# Reshaping a minibinder for a DinB family protein

The starting design is a 71-residue minibinder with three helices, set against a largely helical surface of its target, a DinB family protein.

Target sequence: MNDLLRRRLARANVLYLDLVDALTAEQLGSHLASTPSDTLGHQLWCVLGARESYPKAARAGEWQGFTSPVTAAETTDAAALRAAFEQTASDVDDWVAGLDAGDEASFSYVLALLEHETQHHGQLIRFLYGNGIARPQSWQQQYALDEDF

Starting binder: SKEEKLEKKLKELEKAAAELQKENPGDEEAMDEFFNNVDKVIVQALKSFSEEEYIGARSRFTKILIKLFKR

Structure prediction before any mutation:
């Protein structure tokens, strides 16, 4: 069980790394046509923050608030984002590897984190299409992006 | 409609989870394949739905996955 969830979190992280490696600072700062705070980079800030917030909530038994390991300025810095994705992936992997198999409450937080990762993949796909940005090949393959729903 | 298509997909996932839990409750390859199918439905829903429309379905995806870990 732990190993299955660790593999799925690692696959999700490869997709984020492929995306960060494919984007420029300008693209990371882009919006869809609506004006609230949703840049591509801000969504990545949210993904990285959740990777810290869900383990904290699991250890405390309740939500502990939300912070992110990257600053607002770093949301257009691909190298900073990439480093944060690598570090937070390692931290999440250590967390899941150490869970007791009977710890149902902690596994519920792991599953919520996995769903949050996939939710942001879908939102990022909308941003990429809306801005005319190519989807990385790994994303095309993983999600069958050219198929109808 | 897109809502009817999503509801159909959710019911298919719920049925598949119940069958997997009943027939193959330790098969990590079958579970991994099931997780891939859930992920594809989430991503396809977000291509068609606003974020607000998706939030109403989010808890159902999590509940489906949690059922696979209860023994």
């Amino acid at each position: 069980m732990n190993d299955l969830l660790r593999r799925r979190l690692a696959r999700a992280n490869v997709l984020y790394l492929d995306l960060v490696d494919a984007l420029t600072a300008e693209q990371l700062g882009s919006h869809l046509a609506s004006t609230p705070s949703d840049t591509l980079g801000h969504q990545l800030w949210c993904v990285l923050g959740a990777r810290e917030s869900y383990p904290k909530a699991a250890r405390a038994g309740e939500w502990q608030g939300f912070t992110s390991p990257v600053t607002a300025a770093e949301t257009t810095d691909a190298a900073a984002l990439r480093a944060a994705f690598e570090q937070t992936a390692s931290d999440v992997d250590d967390w899941v590897a150490g869970l007791d198999a009977g710890d149902e409450a902690s596994f519920s937080y792991v599953l919520a984190l996995l769903e949050h990762e996939t939710q942001h993949h879908g939102q990022l796909i909308r941003f990429l299409y809306g801005n005319g940005i190519a989807r990385p090949q790994s994303w095309q393959q993983q999600y069958a992006l050219d198929e109808d729903f | 409609s897109k809502e009817e298509k999503l509801e159909k997909k959710l019911k298919e996932l719920e049925k598949a989870a119940a069958e997997l839990q009943k027939e193959n409750p330790g098969d990590e390859e079958a579970m991994d394949e099931f997780f891939n199918n859930v992920d594809k439905v989430i991503v396809q829903a977000l291509k068609s739905f606003s974020e607000e429309e998706y939030i109403g379905a989010r808890s159902r995806f999590t509940k489906i996955l949690i059922k696979l870990f209860k023994r």

Every structure and every effect on binding described here comes from computation, not measurement.

The binder's second and third helices form most of the interface. At one end, its Met31, Phe35 and Phe69 cover a greasy patch made of target Met1, Leu4, Leu5 and Leu111, while its Asp32, Asn36 and Asp39 gather around target Arg8. Farther along, binder Tyr54 and Arg58 meet target Glu115, and the end of helix 2 lies near target Gly122 and Arg126.

Each design below is made from, and compared with, the best so far: the incumbent.

## Asn36Asp

Q: What does Asn36Asp do in helix 2?

A: The calculation favors it, and it becomes the incumbent. The binder's asparagine donates or accepts a hydrogen bond at target Arg8, whereas aspartate forms a salt bridge there and hydrogen-bonds to target Gln142. Adding negative charge beside an arginine, with almost no change in shape, probably explains the gain.

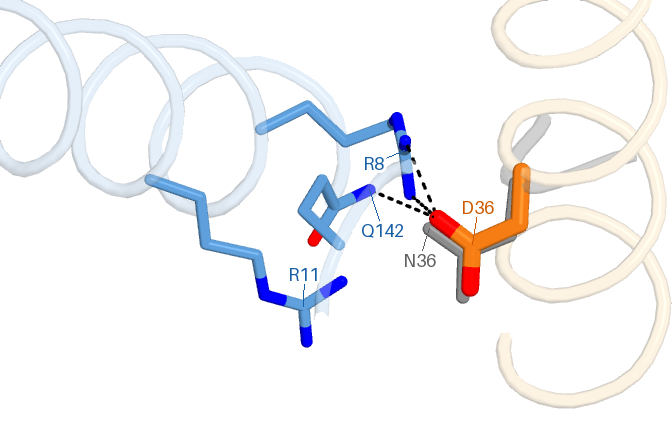
Asn36Asp, with the old side chain gray, the new one orange, and target Arg8, Arg11 and Gln142 blue. The close-ups each come from a single predicted structure, whose polar contacts are dashed; some don't hold up in repeat predictions, and the text doesn't count them.

## Ile66Val/Phe69Met

Q: How does helix 3 take Ile66Val/Phe69Met?

A: The calculation sees little difference, so the incumbent stays. Binder position 66 only grazes the target either way. Methionine at 69 keeps the ring's contact with target Leu111 but exchanges target Met1 and Leu5 for Phe107, apparently an even trade.

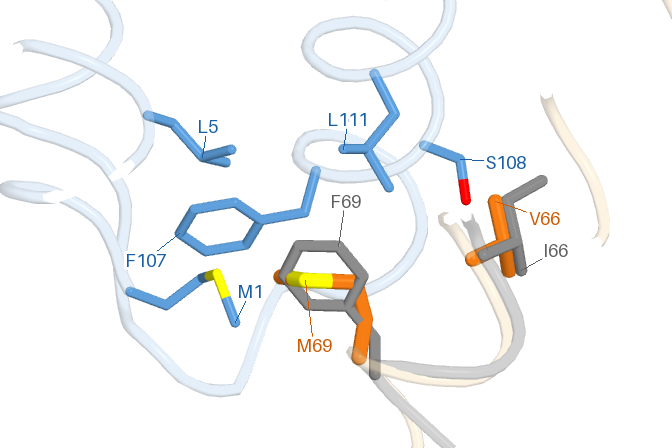
Ile66Val/Phe69Met beside target Met1, Leu5, Phe107, Ser108 and Leu111.

## Leu6Phe/Arg58Leu

Q: What follows from Leu6Phe/Arg58Leu, in helices 1 and 3?

A: The pair is strongly disfavored. In the incumbent, binder Leu6 hardly reaches the target, while binder Arg58 forms a salt bridge with target Glu115 and a hydrogen bond with the target's Tyr54. The variant cannot be placed reliably, so its contacts are unknown. Losing the arginine is the likelier cause, though neither substitution is tested alone.

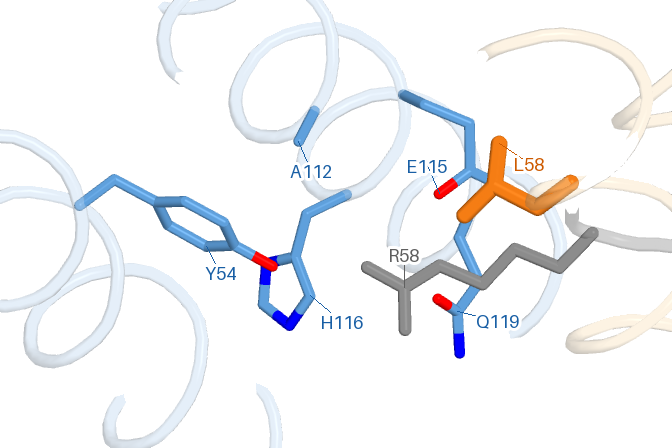
Arg58Leu laid onto the earlier design's pose, near target Tyr54, Glu115 and Gln119.

## Leu46Ala/Lys47Ile

Q: And Leu46Ala/Lys47Ile, near the end of helix 2?

A: Strongly favored by the calculation, this becomes the incumbent. Binder Ala46 still rests on target Gln119 and Gly122 and adds a backbone hydrogen bond to target Gln123. Where the lysine only brushes the surface, binder Ile47 settles against target Gly122 and Ile125, its backbone bonding to target Arg126. Together, a smaller side chain and a hydrophobic neighbor may let the helix sit closer.

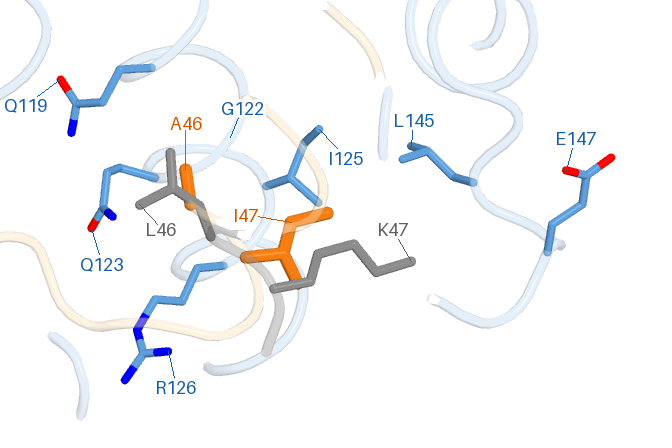
Leu46Ala/Lys47Ile with target Gln119, Gly122, Gln123, Ile125 and Arg126.

## Asp36Phe/Leu65Phe

Q: What happens with the aromatic pair Asp36Phe/Leu65Phe?

A: The calculation strongly disfavors it. Binder Phe36 gives up the salt bridge to target Arg8 and merely skims target Gln142, and binder Asp32 loses its bonds to that arginine too. Binder position 65 shifts from target Leu111 to Glu115. Both the broken charge pairing and a ring beside an acid could contribute.

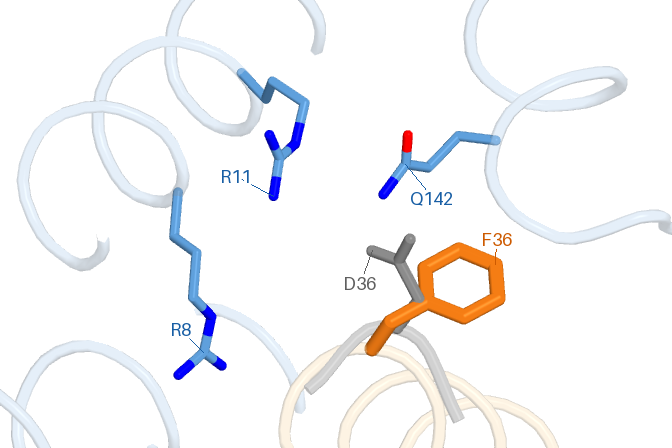
Asp36Phe near target Arg8, Arg11 and Gln142.

## Tyr54Phe

Q: What comes of removing a helix 3 hydroxyl with Tyr54Phe?

A: This design is disfavored. The binder's ring still lies against target Gln119, but its hydrogen bond and packing with target Glu115 disappear. The hydroxyl seems to matter as a donor to that carboxylate.

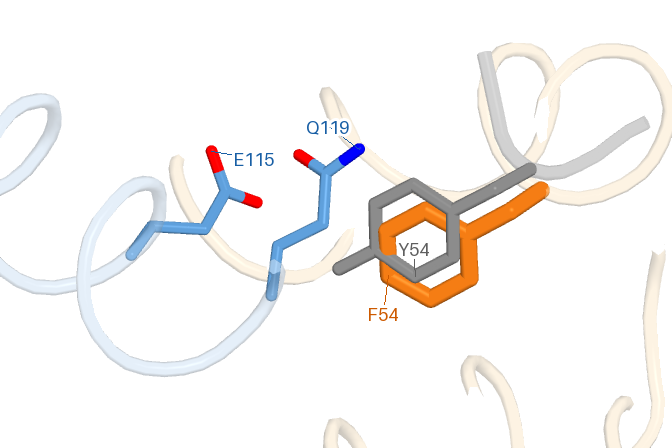
Binder Tyr54Phe with target Glu115 and Gln119.

## Glu51Leu

Q: How does Glu51Leu fare, early in helix 3?

A: The calculation disfavors it. Neither side chain makes much contact, but the backbones of binder Ala46 and Phe49 lose their hydrogen bonds to target Gln123. The cost may be indirect, arising from how the neighboring turn sits.

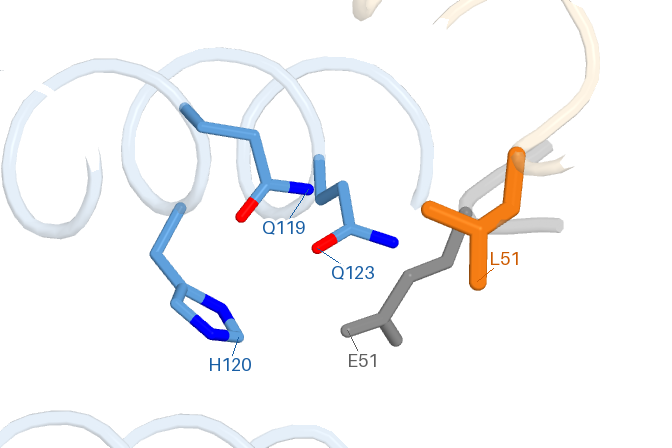
Glu51Leu near target Gln119, His120 and Gln123.

## Glu51Met/Phe69Lys

Q: What about Glu51Met/Phe69Lys, at opposite ends of helix 3?

A: It is heavily disfavored. Binder Met51 gains packing against target Gln119 and Gln123, but binder Arg58 loses a hydrogen bond to that same Gln119. Binder Lys69 brings a charge among target Met1, Phe107 and Leu111, plausibly a poor match for such oily neighbors. Either substitution could be responsible.

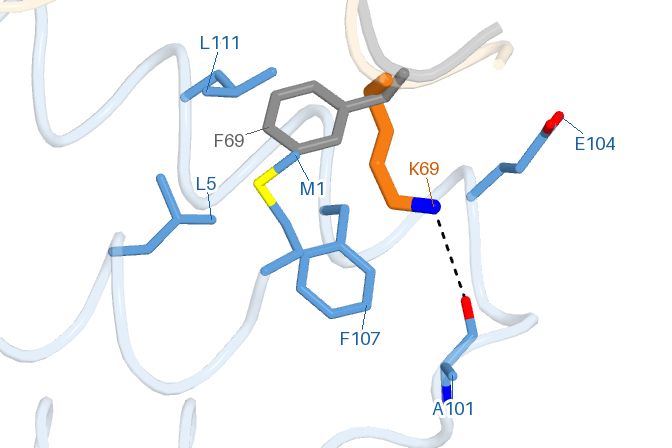
Phe69Lys among target Met1, Leu5, Glu104, Phe107 and Leu111.

## Phe49Tyr/Glu51Gln

Q: Where does Phe49Tyr/Glu51Gln lead?

A: To a design the calculation disfavors. Binder position 49, in the loop between helices 2 and 3, loses its backbone hydrogen bond to target Gln123, while binder Gln51 stays as peripheral as the glutamate. A shifted loop or the missing charge might account for it.

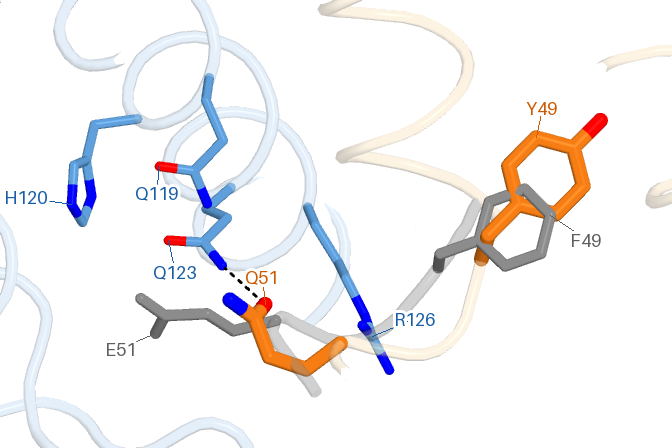
Phe49Tyr/Glu51Gln with target Gln119, His120, Gln123 and Arg126.

## Phe35Ile/Phe69Thr

Q: What is the effect of replacing two rings with Phe35Ile/Phe69Thr?

A: The pair is favored and carried forward. In helix 2, binder Ile35 keeps contact with target Arg8 but lets go of target Leu4 and Leu5. Binder position 69 moves from target Met1, Leu5 and Leu111 to Glu104 and Phe107. Smaller residues may fit this end more easily, but with hydrophobic packing lost, the contacts offer no clear explanation.

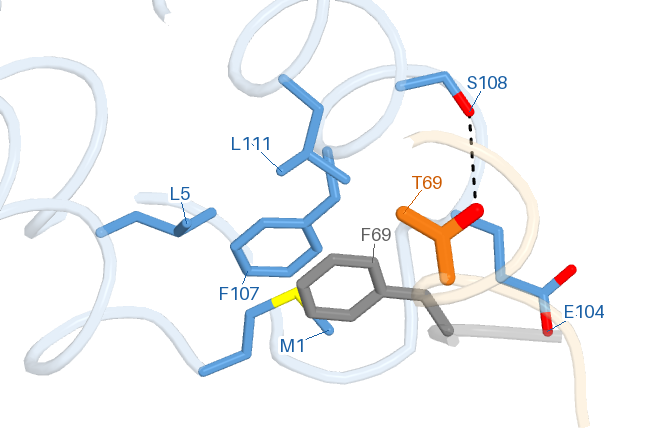
Phe69Thr beside target Met1, Leu5, Glu104, Phe107 and Leu111.

## Glu51Asn

Q: How does the shorter, neutral side chain of Glu51Asn do?

A: The calculation strongly disfavors it. The binder's asparagine rests against target Gln123, which the glutamate scarcely reaches, and other contacts hold. That does not explain so large a drop.

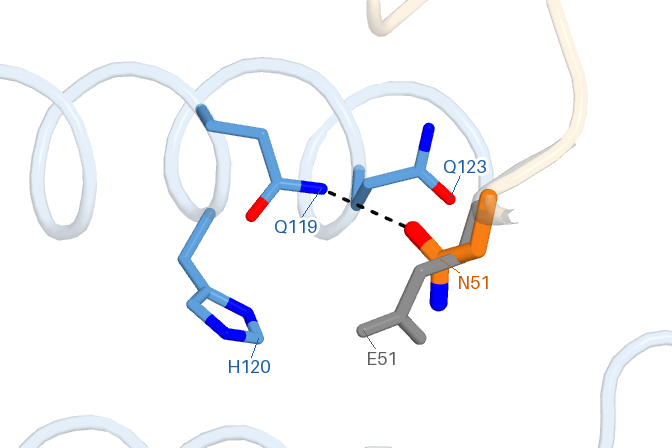
Glu51Asn near target Gln119, His120 and Gln123.

## Asp39Leu

Q: What does Asp39Leu do in the middle of helix 2?

A: It is favored, giving a new incumbent. The binder surrenders a salt bridge to target Arg8, keeps its contact with target Thr118 and gains one with target Leu114. Binder Asp32 and Asp36 remain to pair with the arginine, so hydrophobic packing is probably worth more here than another acid.

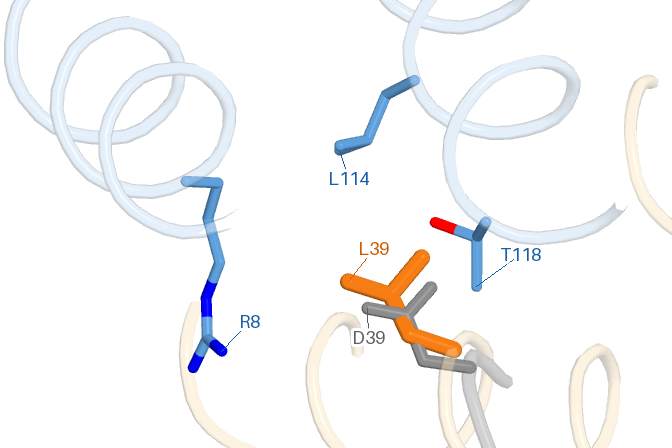
Asp39Leu with target Arg8, Leu114 and Thr118.

## Ser48Ala/Lys70Glu

Q: How does Ser48Ala/Lys70Glu compare?

A: It comes out about level and is not kept. At the end of helix 2, binder position 48 bonds to target Arg126 through its backbone, which alanine can do equally well. In the tail, binder position 70 remains marginal, and a new salt bridge from binder Arg71 to target Glu104 brings no evident net benefit.

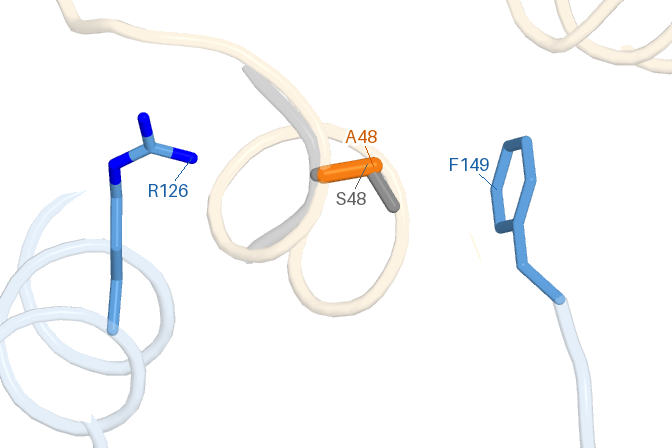
Ser48Ala near target Arg126 and Phe149.

## Phe49Asn

Q: What happens when Phe49Asn makes the loop more polar?

A: The calculation has no clear preference, and the incumbent stands. The binder's backbone hydrogen bond to target Gln123 survives, suggesting that the loop's path matters more than its ring.

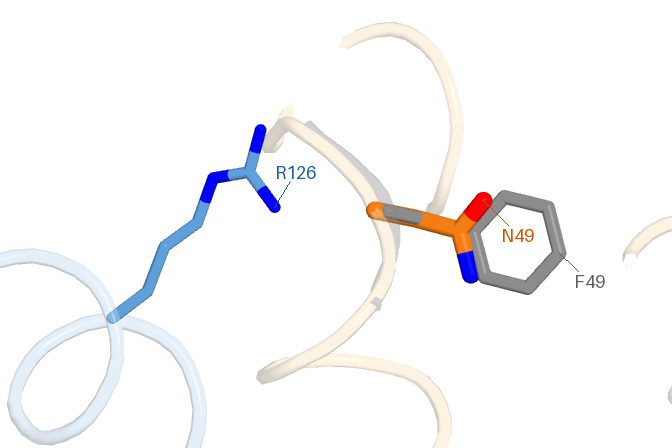
Phe49Asn beside target Arg126.

## Ile35Met/Ile66Leu

Q: What does Ile35Met/Ile66Leu bring?

A: Essentially a tie, so neither is retained. Binder Met35 leans on target Leu5 and Arg8, which isoleucine here only brushes, and binder Leu66 reaches target Leu111 as well as Ser108. Extra contact does not necessarily improve predicted binding.

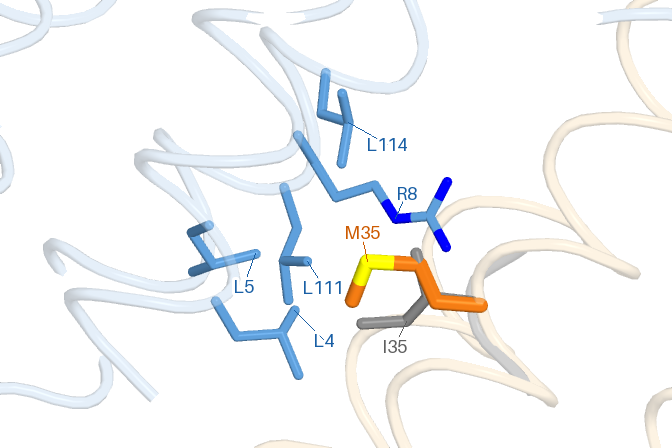
Ile35Met among target Leu4, Leu5, Arg8, Leu111 and Leu114.

## Ala45Thr/Ile66Leu

Q: And Ala45Thr/Ile66Leu?

A: Neither favored nor disfavored, it leaves the incumbent in place. In helix 2, binder position 45 goes from faint contact with target Phe149 to no lasting contact, while binder Leu66 meets target Ser108 much as isoleucine does.

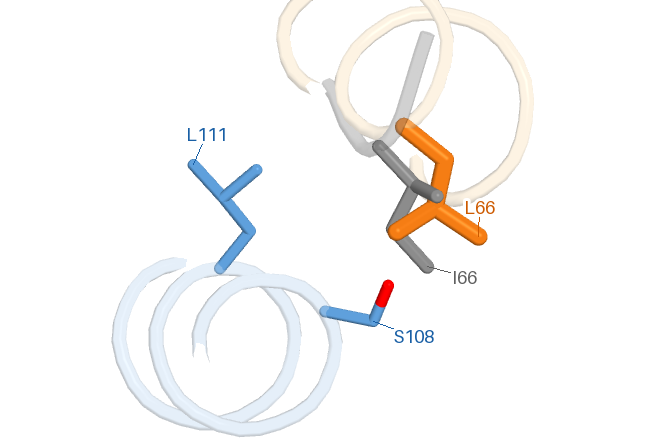
Ile66Leu with target Ser108 and Leu111.

## Ile66Leu/Leu68Trp

Q: How does Ile66Leu/Leu68Trp fare, late in helix 3?

A: It is disfavored by the calculation. Binder Leu66 adds contact with target Leu111, while binder Trp68, like the leucine it replaces, only skims target Met1. Since Ile66Leu also appears in two neutral designs, suspicion falls on the bulky tryptophan, though the contacts reveal no cause.

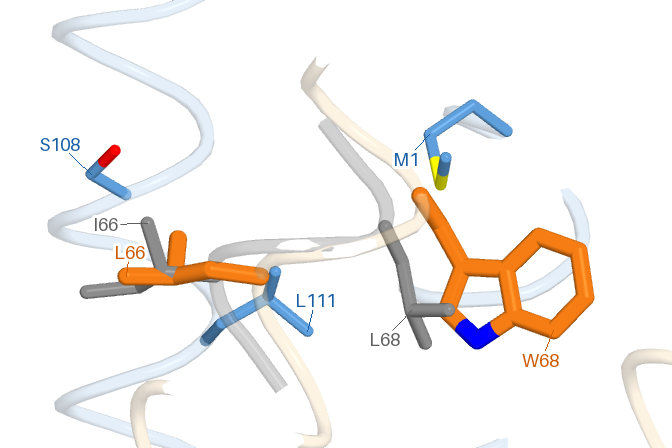
Ile66Leu/Leu68Trp near target Met1, Ser108 and Leu111.

## Thr62Ile/Leu68Ala

Q: What comes of Thr62Ile/Leu68Ala, in the same helix?

A: The calculation favors it, and it takes over as incumbent. Binder Ile62 keeps threonine's contact with target Ala112 and extends to target Glu115, while binder Ala68 withdraws from a surface the leucine hardly reaches. Fuller packing at 62, less unused bulk at 68, or both may help.

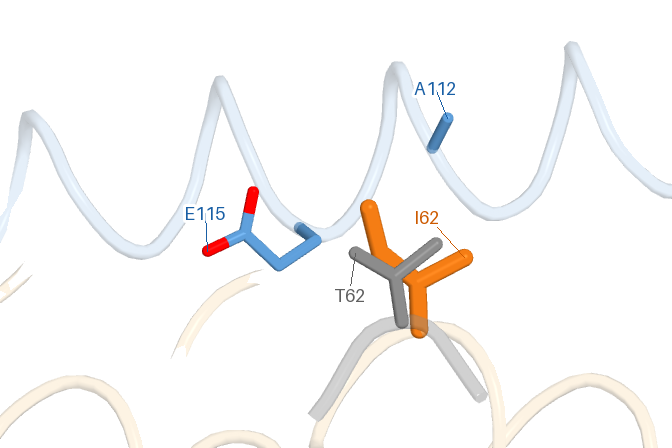
Thr62Ile with target Ala112 and Glu115.

## Asp32Val/Ile42Asn

Q: What does Asp32Val/Ile42Asn do along helix 2?

A: The pair is disfavored. Binder Val32 stays against target Leu4 but cannot form the salt bridge to target Arg8. Binder Asn42 makes new hydrogen bonds to target Glu115 and Thr118, while binder Tyr54 loses its own to that glutamate. The new bonds may not repay these losses and the cost of burying a polar group.

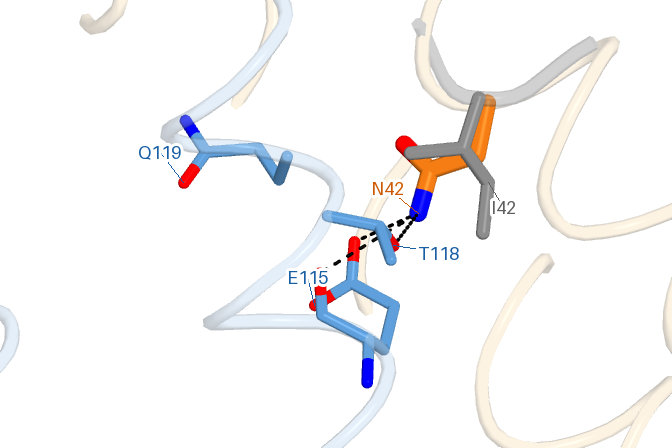
Ile42Asn beside target Glu115, Thr118 and Gln119.

## The resulting binder

The best design overall is the one completed by Thr62Ile/Leu68Ala. It carries Phe35Ile/Asn36Asp/Asp39Leu/Leu46Ala/Lys47Ile/Thr62Ile/Leu68Ala/Phe69Thr, is strongly favored over the start, and has a confidently predicted interface.

Final binder: SKEEKLEKKLKELEKAAAELQKENPGDEEAMDEFIDNVLKVIVQAAISFSEEEYIGARSRFIKILIKATKR

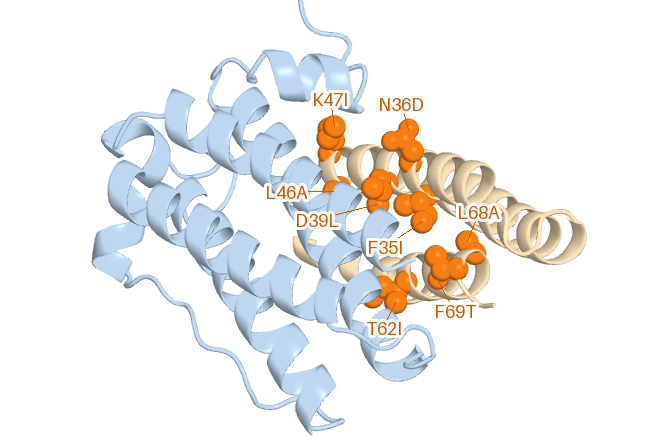
The final complex, with the target pale blue, the binder pale orange, and side chains that differ from the start as orange spheres.

## What this target wants

Along binder helix 2, the predictions favor acids at 32 and 36 facing target Arg8, followed by hydrophobic residues at 39, 42 and 43 over the surface around target Thr118. The largest gain pairs a small residue at 46 with a branched hydrophobic one at 47, beside target Gly122 and Ile125. There the backbone of binder residues 46 to 49 bonds to target Gln123 and Arg126.

On binder helix 3, they favor keeping Tyr54 and Arg58 as polar partners for target Glu115. Binder Glu51 is also worth keeping: every design replacing it is disfavored, although its sparse contacts do not show why. Isoleucine at 62 with alanine at 68, and isoleucine at 35 with threonine at 69, are favored as pairs. Binder positions 48 and 66 appear tolerant of modest changes.

The predictions argue against stripping the binder of those key acids and donors, or disturbing its loop's backbone bonds. On the weaker evidence of paired substitutions, they also discourage large rings at binder positions 36, 65 and 68, lysine at 69, and asparagine at 42.